Engineer: The target is a leucyl/phenylalanyl-tRNA--protein transferase from Actinomycetota: MPVDGRLGWFSPDPRAVLPLDGLRISRSLRRSCRRYTVTVDHDFAAVIRACGDPVRPHGWINDEIVGAYERLHAAGFAHSVEAWSPETGGLAGGLYGVALGGLFAGESMFSHQADASKVALVALVSALRTGGGVLLDVQWQTDHLASLGAVEIPRERYLELLAAAVDLPQLQLRLRGAEPGHALDDRAGLDPGAEIR

The starting design is a 78-residue minibinder: MRLRLLRDARDGFGSDRVYEDEDGRVYYPVFLVDILRRFGVVFESRSVELPDGRRARLPEDASLEDLVRFALEWRRRR

In silico complex, binder last:
Amino acid sequence: MPVDGRLGWFSPDPRAVLPLDGLRISRSLRRSCRRYTVTVDHDFAAVIRACGDPVRPHGWINDEIVGAYERLHAAGFAHSVEAWSPETGGLAGGLYGVALGGLFAGESMFSHQADASKVALVALVSALRTGGGVLLDVQWQTDHLASLGAVEIPRERYLELLAAAVDLPQLQLRLRGAEPGHALDDRAGLDPGAEIR
Amino acid sequence: MRLRLLRDARDGFGSDRVYEDEDGRVYYPVFLVDILRRFGVVFESRSVELPDGRRARLPEDASLEDLVRFALEWRRRR
């Protein structure tokens, strides 16, 4: 509720992170990765507004919040990942987050079609690994995030990782190969970062 | 201070959760305060209890404008 609500600036203990070498990709998710095409920063405004769609209960994203994140995006400190539907040609899902140094903090994601947000997350991890990312912050653990390889760490350890990550050169979030492309490159399927457990 | 969950993250990030306190005030979580602390901003904060018994610190004076300003300053130094 934008009028009666406020941003809560939490620092939890423990904190959830998704290790960039620990992403779990199930067989069904791998199939979905072939279904959608992905882009980075194609339409940040569309992604953040879809995450704030008023049909979602208690949507927190309003015009003032969108404006702040759009300024971060214009400065290179926020990015979006889009998953596109081959059936409709439209935006099937996506995510956005804040990037500072080697940190990517995931802020929100949405899915209009099955697995589309998960496909965007797979693409994000791949792009972070090749783009100078070292820390993917997913805030609090959920069963959904755990199934994708997220782990909880003590806040003290998170703060050490954060300090190291923020001091690195600004990550450059780009997909390998031509855009739009796929979240997984089966030809480079010997990629060590895609090891399945 | 105790919080209750109004909306779970479902298939989202942890920041897609929404909480409410005992007075009915709604909190939309942002987890970027530790970045502001890394920039040297000092916060007064209180401990809050989440519905699953976990704890977090909740500063009252952070803002998105602070984040924008400090990110732009960080870029300028590079």

Where does it sit?

Analyst: Every structure and binding effect here is computed, not measured. The binder's third and fifth strands make backbone hydrogen bonds along the target stretch from Arg6 to Asp13. Binder Phe13, on a loop, nestles among target Leu95, Met109, Leu121 and Val138. The first helix meets target Arg15 and Leu159, and the second lies against target Ala68, Leu72 and Phe77. Each variant is compared with the template, the best design so far.

Engineer: Binder Arg17, in a loop, hydrogen-bonds to the backbone of target Gln141. What's the binding verdict on Arg17→Lys?

Analyst: No real change is predicted. Lysine gives up that bond and rests against target Trp140, apparently an even trade.

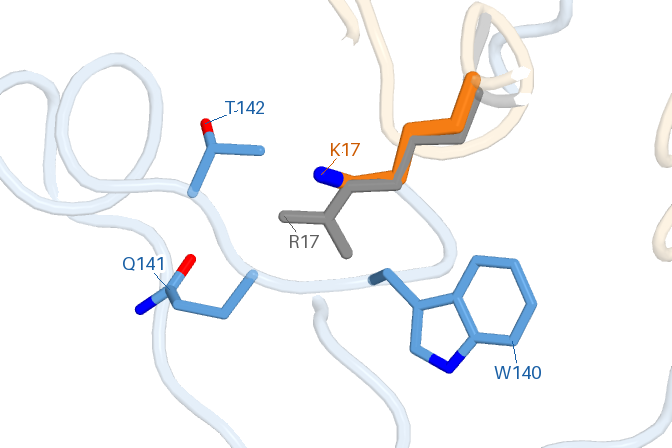
Arg17→Lys near target Trp140, Gln141 and Thr142, with the old side chain gray, the new one orange and target residues blue. Each close-up shows one of several predicted models, with close polar atoms joined by dashes; the text follows the consensus of the predictions, so the two can differ.

Engineer: Leu64, in the binder's second helix, touches target Leu7, Trp9, Ile65, Ala68 and Tyr69. Any benefit from Leu64→Phe?

Analyst: No benefit and no harm, as modelled. The ring meets the same residues, so this hydrophobic patch seems to accept extra bulk without rewarding it.

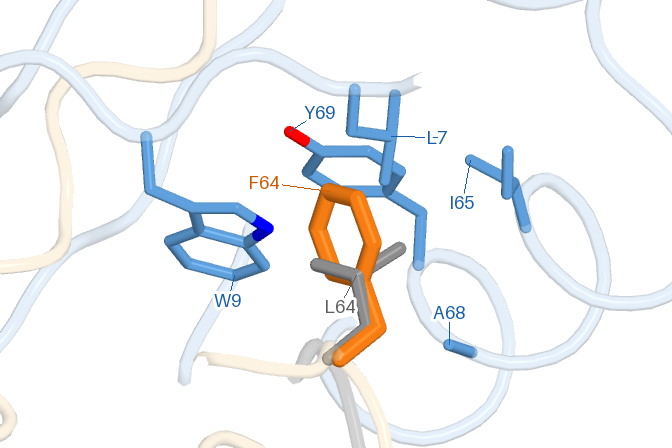
Leu64→Phe among target Leu7, Trp9, Ile65, Ala68 and Tyr69.

Engineer: Ala56, on the binder's fifth strand, sits against target Pro12. How does the Ala56→Val variant compare with the template?

Analyst: Its predicted affinity is a close match. Valine also reaches target Phe10 and Trp140, but binder Val48 loses touch with that same Phe10, which may offset the gain.

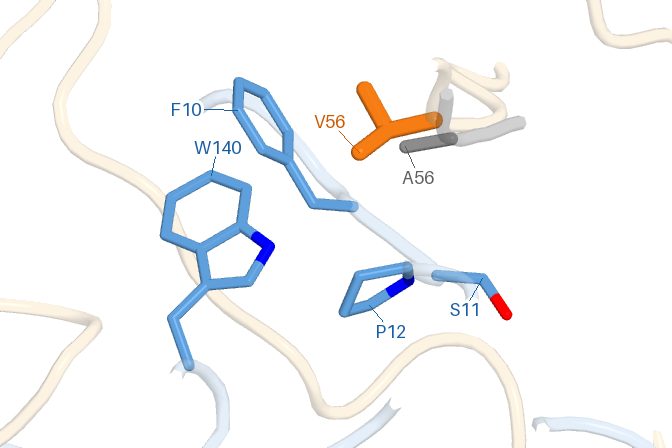
Ala56→Val beside target Phe10, Ser11, Pro12 and Trp140.

Engineer: Binder Arg57, next along, pairs its backbone with target Ser11 and lies near target Arg155. What's the verdict on Arg57→Glu?

Analyst: Favorable: stronger predicted binding, and this becomes the template. Glutamate keeps the backbone pairing and forms a salt bridge with Arg155, though binder Pro59 eases off target Trp9. Replacing repulsion between positive charges with attraction probably explains the gain.

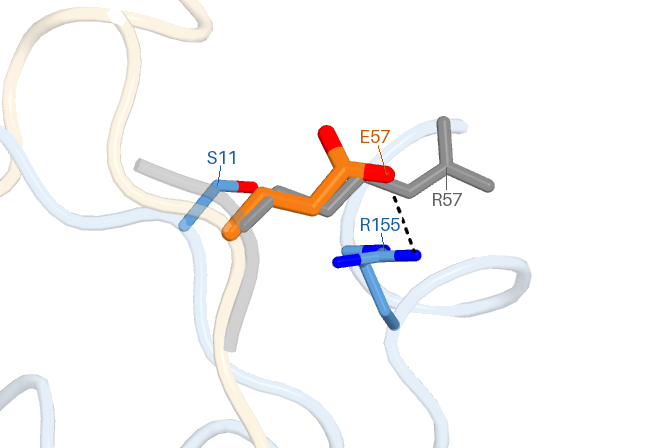
Arg57→Glu with target Ser11 and Arg155.

Engineer: In the template, binder loop residue Asp11 touches and hydrogen-bonds to target His144. Does Asp11→Gln bring any benefit?

Analyst: Neither benefit nor harm is expected. Glutamine only grazes target Met109, Ser117 and His144, suggesting that the lost hydrogen bonding contributes little.

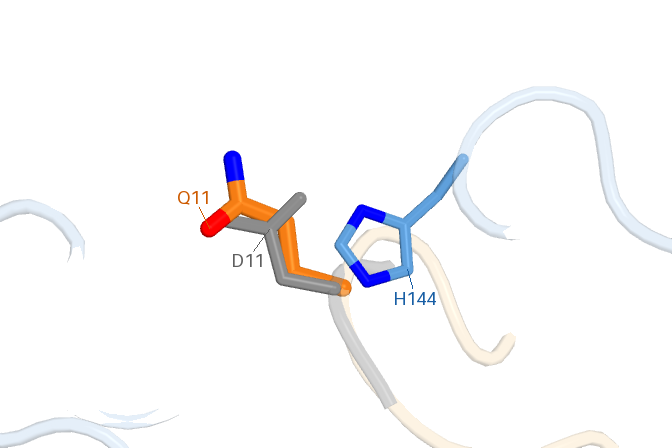
Asp11→Gln beside target His144.

Engineer: Back to binder Leu64, in the patch around target Trp9 and Tyr69. How does Leu64→Met measure up?

Analyst: It comes out level with the template in predicted affinity. Methionine loses target Ile65 but keeps the other partners. With leucine, phenylalanine and methionine faring alike, exact shape seems unimportant among these hydrophobic side chains.

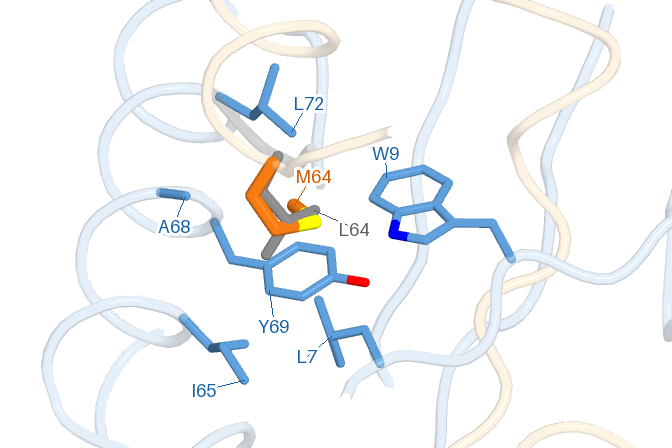
Leu64→Met among target Leu7, Trp9, Ile65, Ala68, Tyr69 and Leu72.

Engineer: A helical turn later, binder Leu67 rests on target Leu72. What's the call on Leu67→Arg?

Analyst: Unfavorable: much weaker predicted binding, so leucine stays. Arginine leaves Leu72 for target Trp9, and contacts shift elsewhere, with binder Tyr27 losing target Gly8 and binder Leu32 losing target Glu107. The likely cause is the cost of putting a charge into a hydrophobic contact, where it is poorly solvated.

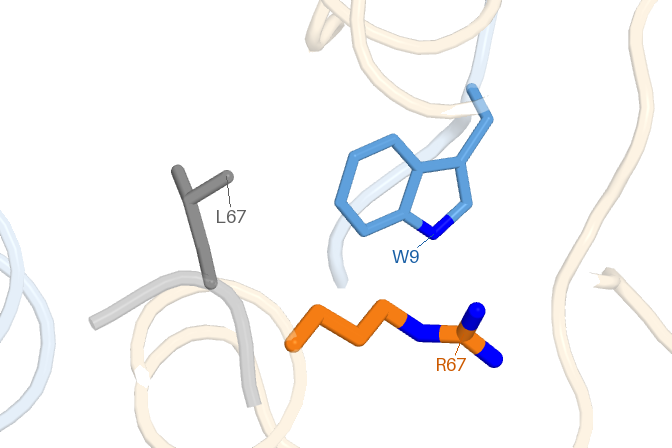
Leu67→Arg near target Trp9, with the old binder laid onto the new pose.

Engineer: Arg25, on the binder's third strand, lies against target Arg6, a like charge. Is anything gained with Arg25→Met?

Analyst: Nothing gained or lost, by prediction. Methionine removes the charge and touches target Gly5 and Arg6. Perhaps this repulsion is mild, or relief alone is too little without an attraction in its place.

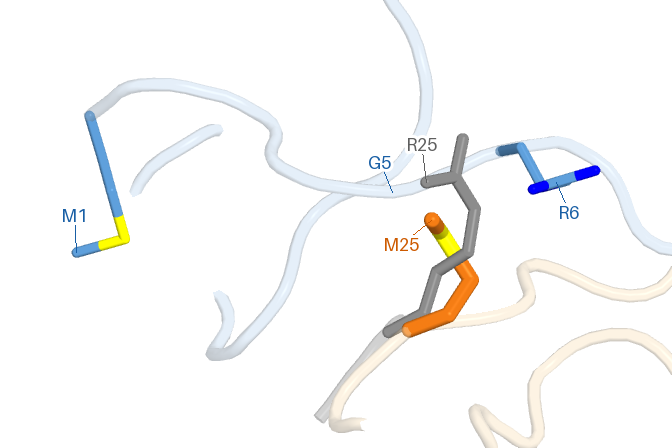
Arg25→Met near target Met1, Gly5 and Arg6.

Engineer: Pro59, on the binder's fifth strand, now only brushes target Trp9. How does the Pro59→Phe variant compare?

Analyst: It outperforms the template in predicted affinity and replaces it, carrying Glu57 along. Phenylalanine lies against Trp9 and forms a backbone hydrogen bond with it. Proline lacks an amide hydrogen, so the gain may come from better strand pairing, the ring's packing, or both. It comes even though the salt bridge between binder Glu57 and target Arg155 drops out.

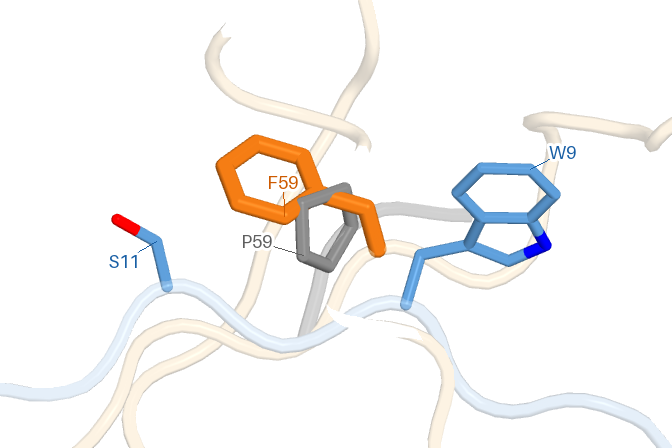
Pro59→Phe beside target Trp9 and Ser11.

Engineer: Binder Arg10, in a loop, makes only glancing contact with target His144. What's the verdict on Arg10→Tyr?

Analyst: Indifferent: predicted binding holds steady. Tyrosine is just as loosely engaged with His144, so the position is probably too peripheral to matter much.

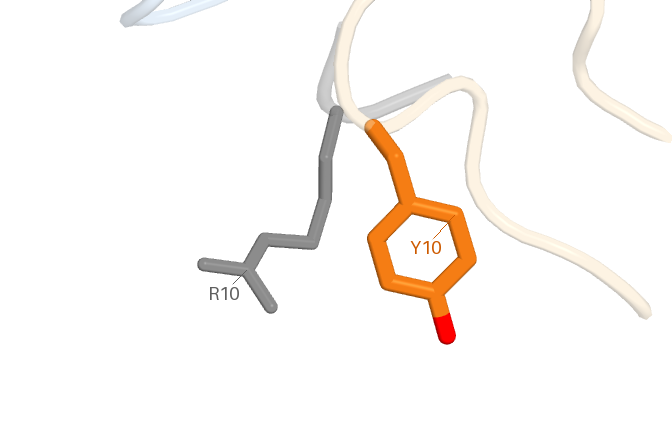
Arg10→Tyr, with no target residue close enough to be drawn.

Engineer: Val26, on the binder's third strand, touches target Val3 and Gly5 and pairs its backbone with target Arg6. Any benefit from Val26→Leu?

Analyst: None is predicted, and no penalty either. Leucine loses the packing but keeps the backbone pairing, which may be the more important part.

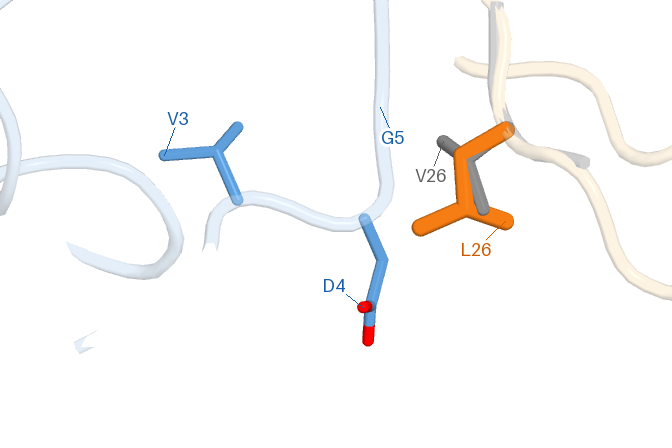
Val26→Leu near target Val3, Asp4 and Gly5.

Engineer: On the same strand, binder Val30 contacts target Leu7 and Trp9, with backbone bonds to target Gly8 and Phe10. How does Val30→Thr stand against the template?

Analyst: The two are close in computed affinity. Threonine, similar in shape, retains the backbone bonds and the Trp9 contact. It loses Leu7 but hydrogen-bonds to target Glu107, which plausibly compensates for the added polarity.

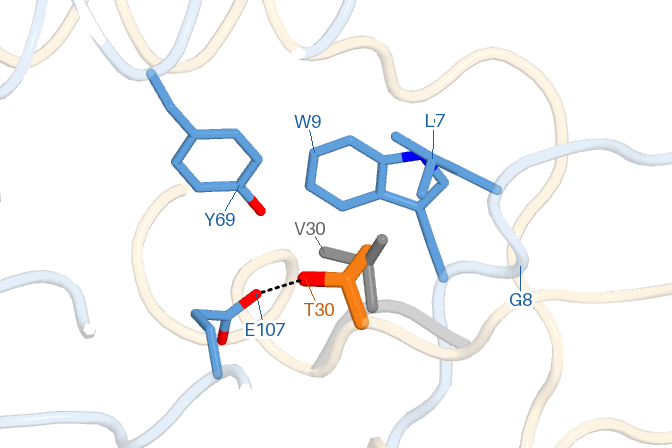
Val30→Thr among target Leu7, Gly8, Trp9, Tyr69 and Glu107.

Engineer: Binder loop residue Asp16 forms a salt bridge with target Arg56 and touches and hydrogen-bonds to target Ser108. What's the call on Asp16→Gly?

Analyst: No real change in modelled binding. Glycine loses those interactions and merely skims Arg56, while binder Gly14 loses its backbone bond to target Val138. A new salt bridge between binder Glu60 and target Arg6 may make up some of the difference.

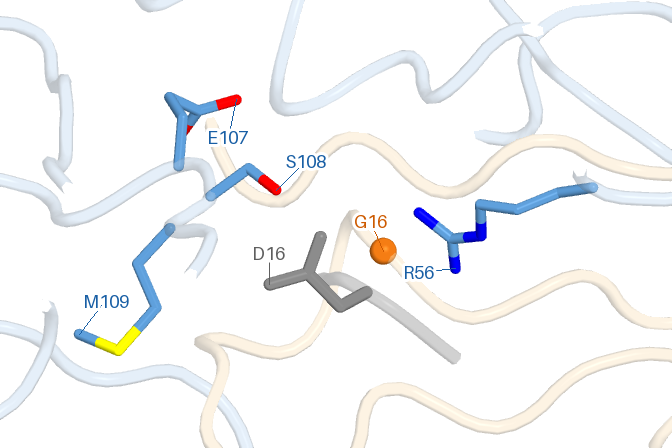
Asp16→Gly near target Arg56, Glu107, Ser108 and Met109.

Engineer: Trp74, in the binder's second helix, touches target Phe77, Leu100, Gly101 and Gln170 and hydrogen-bonds to the backbone of target Val166. Does Trp74→His help?

Analyst: It is predicted neither to help nor to hurt. Histidine makes no lasting contact with the target, and the Glu60 bridge appears again. The contacts don't clearly explain why losing so much packing costs so little.

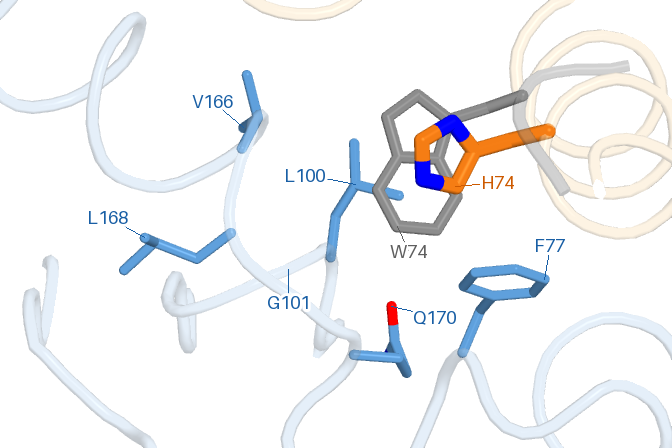
Trp74→His near target Phe77, Leu100, Gly101, Val166, Leu168 and Gln170.

Engineer: Leu6, on the binder's first strand, has no consistent target contact in this template. How does Leu6→Ala compare?

Analyst: It matches the template closely in expected affinity. Alanine settles against target His58, while binder Ser15 gains contacts and binder Val26 and Leu32 lose some. A large side chain seems unnecessary here.

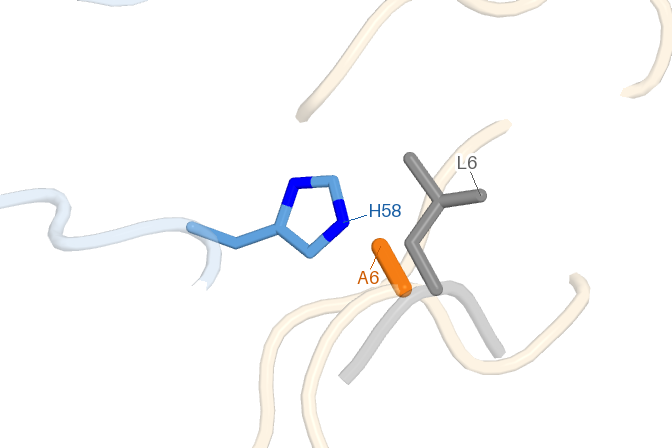
Leu6→Ala beside target His58.

Engineer: Returning to binder Asp16, the partner of target Arg56 and Ser108, what's the verdict on Asp16→Thr?

Analyst: Predicted binding is essentially unchanged. Threonine only brushes target Ser108 and Met109, and the same shifts elsewhere follow as with glycine. Both results suggest the aspartate is replaceable, perhaps because its polar bonds only just repay the cost of shedding water.

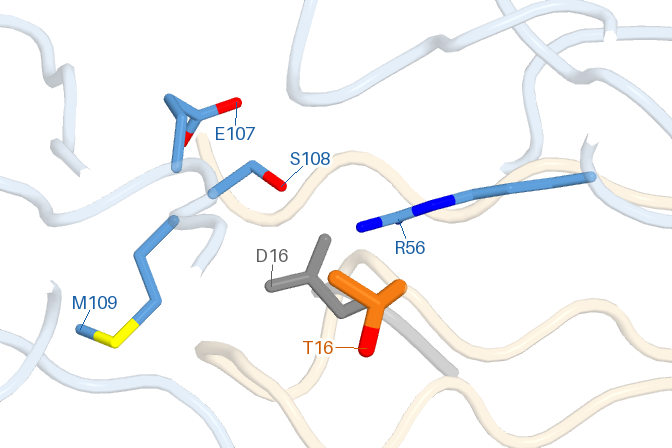
Asp16→Thr near target Arg56, Glu107, Ser108 and Met109.

Engineer: Binder Trp74 still spans target Phe77, Leu100, Gly101 and Gln170, and bonds to Val166. Any benefit from Trp74→Leu?

Analyst: The prediction shows no benefit and no harm. Leucine hardly reaches Leu100, and binder Phe70 loses its contact there, though small contacts appear elsewhere. Taken with histidine, this suggests the tryptophan adds less than its footprint implies.

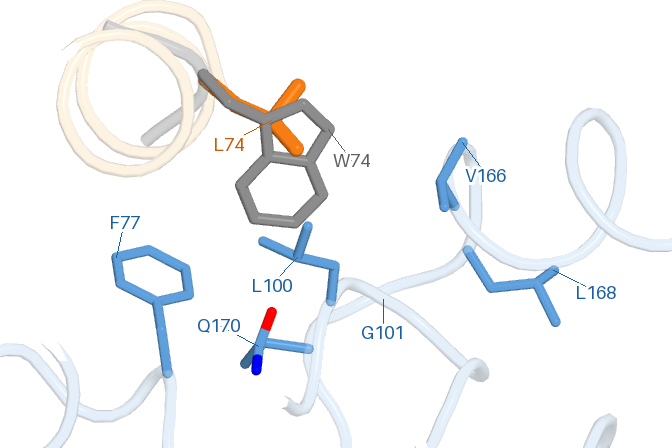
Trp74→Leu near target Phe77, Leu100, Gly101, Val166, Leu168 and Gln170.

Engineer: Which design comes out best overall?

Analyst: The one carrying Arg57→Glu and Pro59→Phe. It is predicted to bind far better than the start, with a confidently modelled interface. Its sequence is: MRLRLLRDARDGFGSDRVYEDEDGRVYYPVFLVDILRRFGVVFESRSVELPDGRRAELFEDASLEDLVRFALEWRRRR

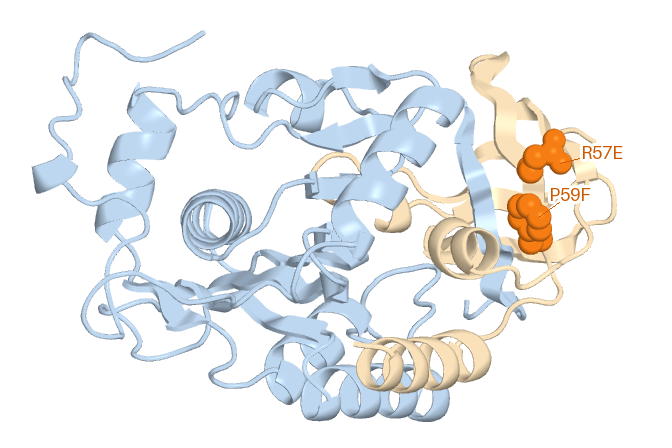
The whole final complex, with the target pale blue, the binder pale orange and the side chains that differ from the start as orange spheres.

Engineer: So what does this target want from a binder?

Analyst: The predictions favor backbone pairing along target Arg6 to Asp13, supplied by binder positions 26, 28, 30, 55, 57 and 59. At 59, they prefer phenylalanine, which both pairs and packs with target Trp9, to proline. At 57, they prefer glutamate to arginine near target Arg155. Since that salt bridge is absent from the final model, avoiding the like charge may be what counts.

On the second helix, they favor leucine at 67 against target Leu72 and accept leucine, phenylalanine or methionine at 64. Binder Phe13 and Phe31 also make broad contacts, and Asp34 and Arg38 form salt bridges with target Arg15 and Asp167, but no variant tests their worth. Binder positions 6, 10, 11, 16, 17, 25, 26, 30, 56 and 74 tolerate the mutations tried, without a predicted gain. The things to avoid are a positive charge facing target Arg155, a proline interrupting the pairing at target Trp9 and, above all, arginine in the hydrophobic contact with target Leu72.